# Reading a nanobody interface with a Variovorax integrase

A loop methionine sits at the heart of this site on an integrase from an unclassified Variovorax, with all three CDRs of a designed nanobody gathered around it. The structures here are computed, and every statement about binding is inferred from them rather than measured.

Target sequence: MDTLQARGNAPQAHDSVAVWFEPLLSERLSQAGFGTLKQLVRRINDAGMTWWYPVRGIGVRRAERVVQWLHEQQESTGMEVNLQSPRAQGRRHAP

Starting nanobody: EVQLVESGGGLVQAGGSLRLSCVASGIILGDGFMAWYRQPPGNERDWVATILGLIISYADSVKGRFTVSRDNAKNTLYLQMNSLEPEDTATYYCWDLGTDIWGQGTLVTVSS

Co-folded model of the target and the binder:
């Protein structure tokens, strides 16, 4: 049925992060400039694996869960998450 | 002690295939952020692919030729490399974001 995503509680791209994430996390995402799901997906797609570095107090496990959740919501939001290289460099030192 | 160890590199003719392994010890990799990078001789390290759970992303230069997979029972990340070209010659590294640990690398040389 074409309207399942439009029905009820499915996440939408324009939704505030405050609707879908716990209050402290949503506040920290908003403070970093990622106040809607669309803005958050844009950040993830631009920055890749390090997207969460400017988000105060978020750890890698929570950052992973955010990306995984957004991936699961792709049909309702119409947005694909993509973990491309964030910049010219993944210049982490090799041992 | 946490370690990542790459293996499976070697000399291969253009058009050939190799499978690289990245075995972790001291941590359980799970479904967390991991990536493959490569460093061609005399050049900077380039991103190859990223995996998080079921989400896998590839650099344009390797799409359709390289495949990442993970075997959690063996605590191992794989990179299957097909249709290899001389431009794929590099030392290949795996990286675990959660620990910020890199492996020591495995050299792949693709001859024409």

Numbering is sequential along each chain and follows no antibody scheme. The methionine is target M49, initially contacted by binder F33, A35, T50, W95 and L97. Nearby, the binder's CDR2 lies against target helix residues E64, V67, Q68 and H71 and the loop carrying L83. Each trial mutates the best design so far, called the parent.

## Trial 1: D31E, L52A and D100R

Binder L52 in CDR2 rests against target E64, V67, Q68 and L83. Binder D31 grazes target Q68, while D100 has no lasting contact. The variant is predicted to bind far more weakly and cannot be placed reliably. Alanine probably leaves a hollow where leucine sat, though the mutations are not separated here.

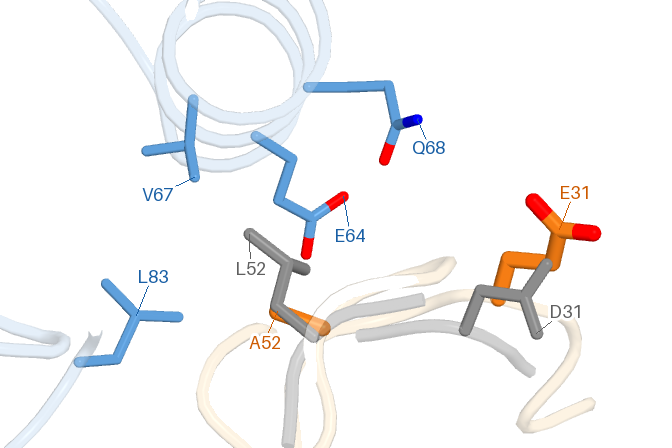
Binder L52A and D31E beside target E64, V67, Q68 and L83, with old side chains gray, new ones orange and target residues blue. Throughout, dashed lines are the polar contacts of just the one model drawn; a bond that most other predictions lack is treated as absent in the text.

## Trial 2: G32Y, F33Y and I55K

In CDR1, G32 brushes target E64, and F33 contacts target M49, E64 and L83. In CDR2, I55 covers target V67, H71 and L83. Predicted binding is far weaker, with no convincing complex. Crowding by the tyrosines or a lysine charge on a largely nonpolar patch could be responsible.

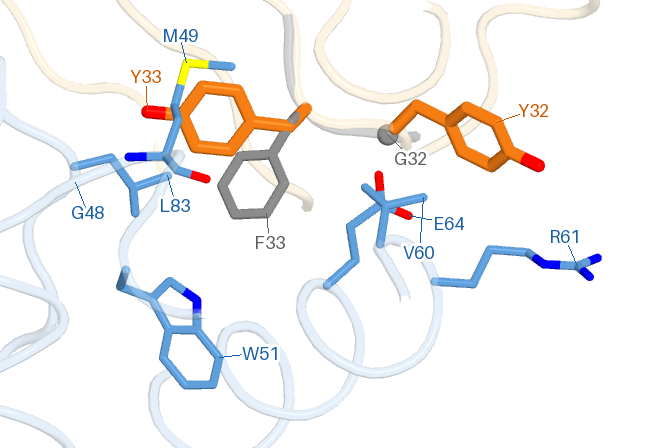
Binder F33Y and G32Y, overlaid on the parent's pose, near target M49, V60, E64 and L83.

## Trial 3: L52K

Only the leucine facing target E64, V67, Q68 and L83 changes. This nanobody is predicted to bind far more weakly, and its position becomes uncertain. Although lysine could in principle pair with target E64, burying its charge beside V67 and L83 likely costs more.

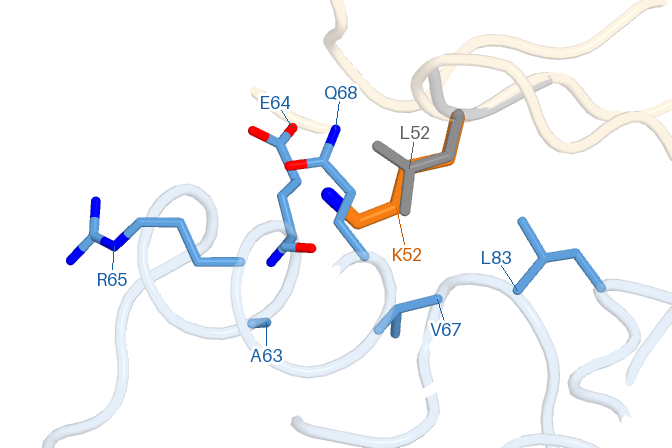
Binder L52K, overlaid on the parent's pose, with target E64, V67, Q68 and L83.

## Trial 4: T99R

Binder T99, in CDR3, has no consistent partner on the target. With arginine, the design is predicted to bind more tightly and becomes the parent. R99 lies near target R61, a like charge that would normally repel it. Elsewhere, binder F33 gains contact with target V60, and binder T50 loses its hydrogen bond to the target L83 backbone. These contacts do not readily explain the gain.

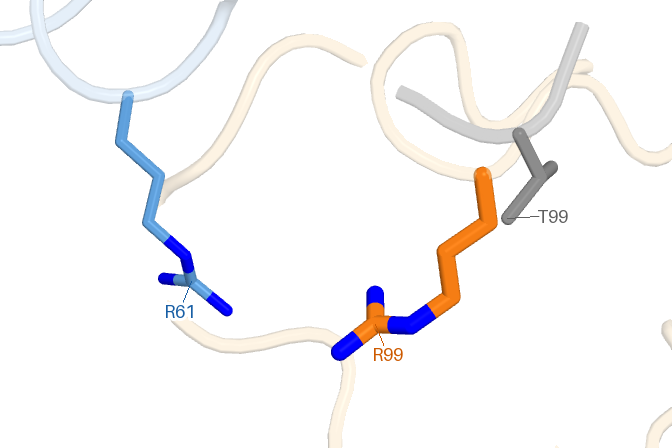
Binder T99R and target R61.

## Trial 5: I55L

Binder I55, lying against target V67, H71 and L83, becomes its isomer. The result is predicted to bind more weakly, so isoleucine stays. Leucine keeps target H71 and L83 but trades V67 for V81, suggesting that moving the side chain's branch loosens the fit against the helix.

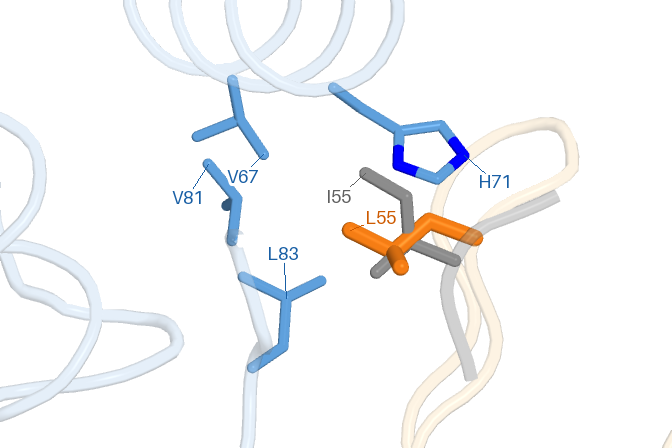
Binder I55L among target V67, H71, V81 and L83.

## Trial 6: F33Y, M34V and L52H

In this parent, F33 touches target M49, V60, E64 and L83, while L52 touches target E64, V67 and Q68. Binder M34 makes no stable contact. Much weaker binding is predicted, and no dependable pose emerges. Tyrosine and histidine both add polarity to packed positions, a plausible but unisolated cause.

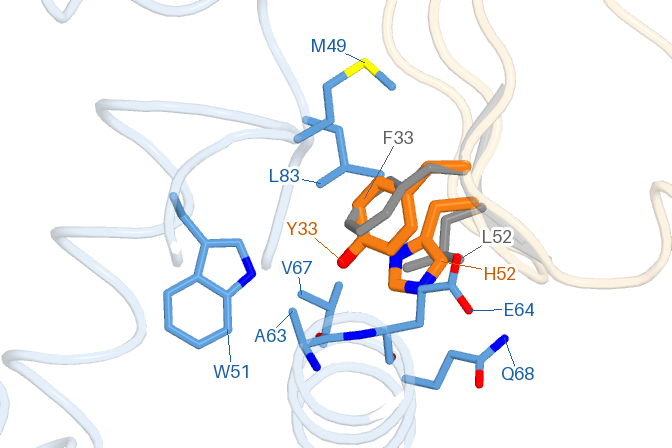
Binder F33Y and L52H, overlaid on the parent's pose, with target M49, E64, V67, Q68 and L83.

## Trial 7: L52I

Isoleucine replaces the binder leucine that meets target E64, V67 and Q68. The variant is predicted to bind far more weakly, with no trustworthy placement. Size and hydrophobicity hardly change, so shape probably matters: isoleucine branches closer to the backbone and may not settle into the same space.

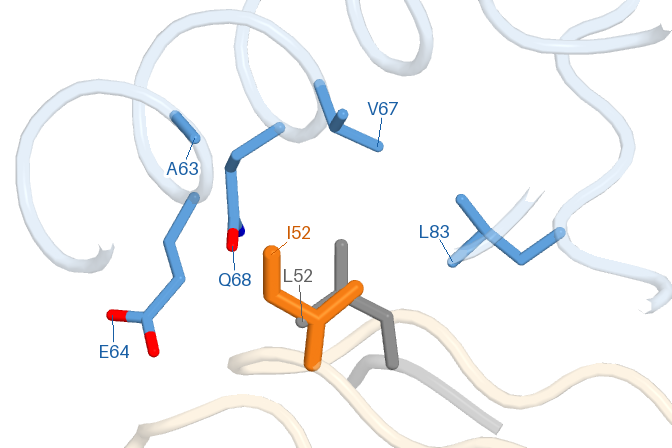
Binder L52I facing target E64, V67, Q68 and L83.

## Trial 8: M34V, L52M and I55M

Binder L52 and I55 together cover target E64, V67, Q68, H71 and L83, whereas binder M34 lacks a regular contact. The combination is predicted to bind much more weakly, and its contacts cannot be read reliably. Flexible methionines may fit the helix less snugly than branched residues, or valine may disturb the nanobody's own packing.

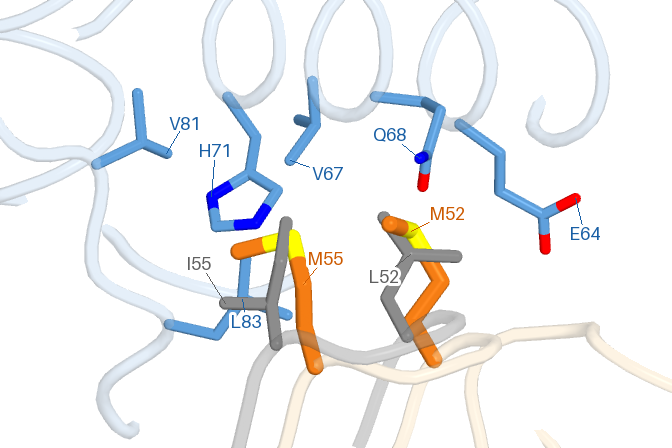
Binder I55M and L52M along target E64, V67, Q68, H71, V81 and L83.

## Trial 9: F33T, I55L and L97F

Binder F33 contacts target M49, V60, E64 and L83, and I55 contacts target V67, H71 and L83. In CDR3, L97 leans on target M49 and V60. This design is predicted to bind far more tightly, and all three mutations pass into the new parent.

The pose shifts. Binder F97 keeps leucine's partners and also reaches target T50 and W52. Binder T33 retains contact with target M49 and a backbone hydrogen bond to E64, and adds a side-chain hydrogen bond to that glutamate. Binder L55 again swaps target V67 for V81. Binder Y37 now hydrogen-bonds to target S85, and binder T50 regains its bond to the target L83 backbone.

A smaller residue at 33 may let the nanobody settle so that the ring at 97 fits. Since I55L alone was unfavorable, the benefit likely comes from the other mutations or from the combination.

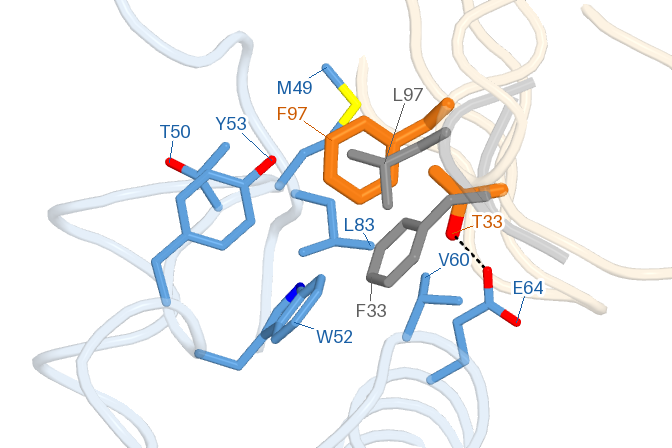
Binder F33T and L97F with target M49, T50, W52, V60 and E64.

## Trial 10: L52I

This mutation returns in the shifted pose, where binder L52 touches target E64, V67, Q68 and L83. Once more, the variant is predicted to bind far more weakly and has no well-defined pose. The apparent preference for leucine's shape survives the rearrangement.

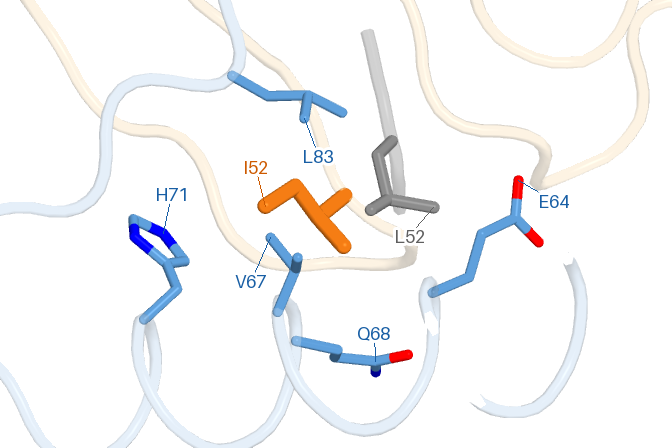
Binder L52I near target E64, V67, Q68, H71 and L83.

## Trial 11: F97A

Alanine replaces the binder ring spanning target M49, T50, W52 and V60. Predicted binding weakens sharply. A97 holds no lasting contact, and binder Y37 loses its hydrogen bond to target S85, although binder W102 picks up target P95. This single mutation supports the ring's role as an anchor.

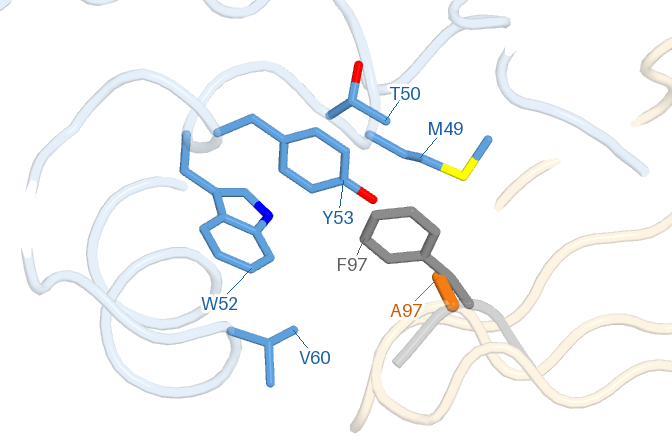
Binder F97A beside target M49, T50, W52, Y53 and V60.

## Trial 12: G30D

Binder G30 in CDR1 does not consistently touch the target. The variant is predicted to bind about as tightly as the parent, which is kept. Aspartate finds no partner either, and its charge presumably stays in water.

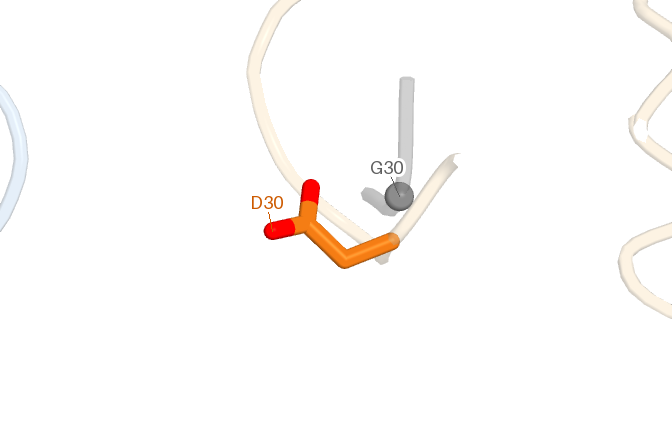
Binder G30D, with no target residue close enough to draw.

## Trial 13: S57I

Binder S57 in CDR2 sits against target L83 and hydrogen-bonds to its backbone. With isoleucine, the nanobody is predicted to bind far more weakly and cannot be positioned with confidence. Losing the hydroxyl, adding bulk, or both probably disrupt this close approach to the target loop.

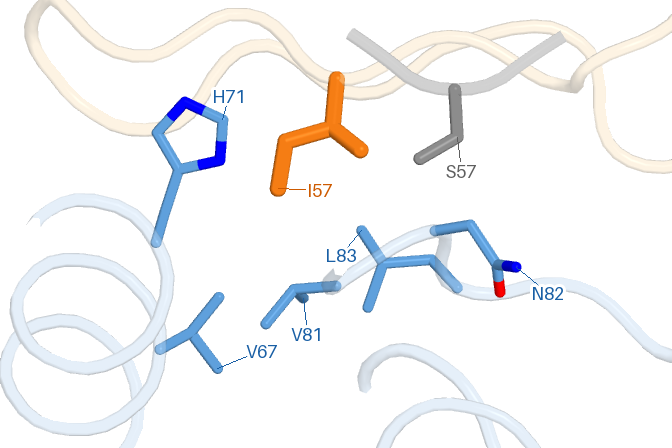
Binder S57I with target V67, H71, V81, N82 and L83.

## Trial 14: D31W, F97M and R99D

Binder D31 has no persistent contact, F97 covers target M49, T50, W52 and V60, and binder R99 lies near target R61. Far weaker binding is predicted. M97 keeps only target M49 and V60, while binder W31 and D99 engage nothing steadily, so reversing the charge yields no salt bridge. Loss of the ring is a likely contributor, consistent with F97A.

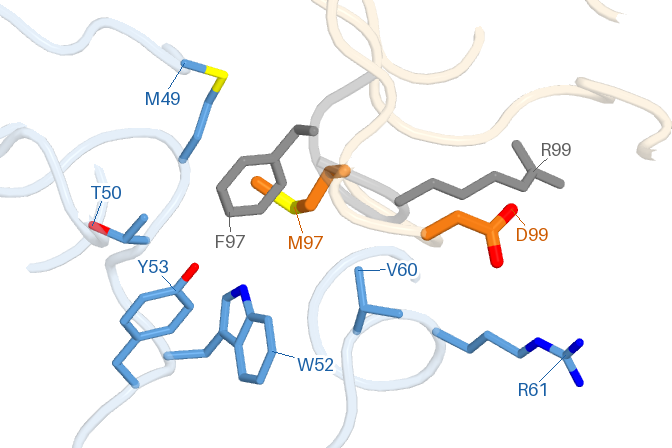
Binder F97M and R99D near target M49, T50, W52, V60 and R61.

## Trial 15: T33K

Binder T33 touches target M49 and hydrogen-bonds to target E64. The lysine variant is predicted to bind much more weakly, leaving no reliable pose. Despite the nearby glutamate, a long charged chain probably cannot reproduce threonine's compact fit beside the methionine.

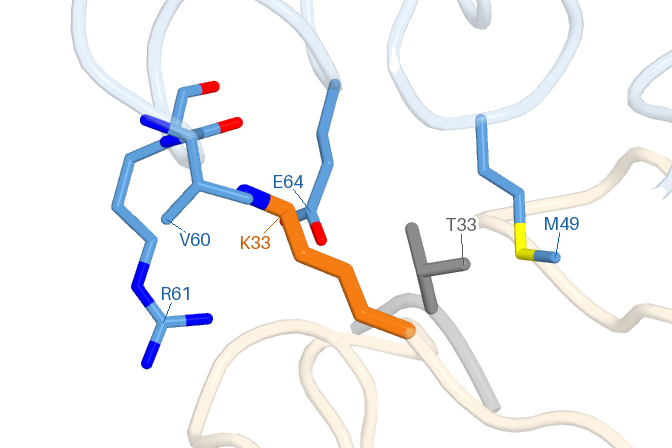
Binder T33K, overlaid on the parent's pose, with target M49, V60, R61 and E64.

## Trial 16: L54K

Binder L54 in CDR2 only skims target H71. This variant is predicted to bind more tightly and replaces the parent. K54 touches that histidine just as lightly, while binder Y37, W95 and W102 gain contact with target P95. Lysine may suit a mostly exposed position, but its own contacts do not explain the improvement.

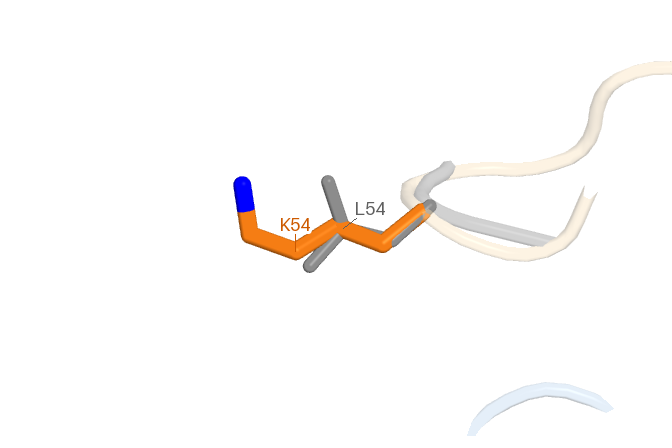
Binder L54K, with no target residue near enough to show.

## The final design

The best design carries F33T, L54K, I55L, L97F and T99R. It is predicted to bind far more tightly than the starting nanobody, through a confidently modelled interface.

Final nanobody: EVQLVESGGGLVQAGGSLRLSCVASGIILGDGTMAWYRQPPGNERDWVATILGKLISYADSVKGRFTVSRDNAKNTLYLQMNSLEPEDTATYYCWDFGRDIWGQGTLVTVSS

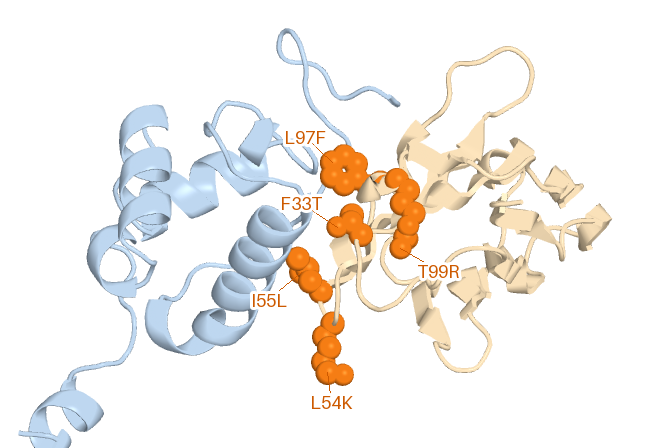
The final complex, with the target pale blue, the binder pale orange and side chains that differ from the start as orange spheres.

## What this target wants from a binder

The predictions favor enclosing target M49 with binder T33, A35, Y37, T50, W95 and F97. Position 97 does best with an aromatic ring that reaches target T50 and W52. Alongside it, a small hydroxyl-bearing residue at binder position 33 can hydrogen-bond to target E64.

In CDR2, the predictions favor leucine at 52 against the target helix and serine at 57 against the target L83 backbone. Binder position 55 supplies nonpolar packing, though leucine has no demonstrated advantage there. Framework residues W47 and W102 extend the interface to target Q84, S85 and P95. Basic residues are favored at binder positions 54 and 99, for reasons that remain unclear.

The changes to avoid in the binder are lysine at 33 or 52, isoleucine at 52 or 57, and removal of the ring at 97. At these packed positions, a close fit appears to count for more than a chance to pair opposite charges.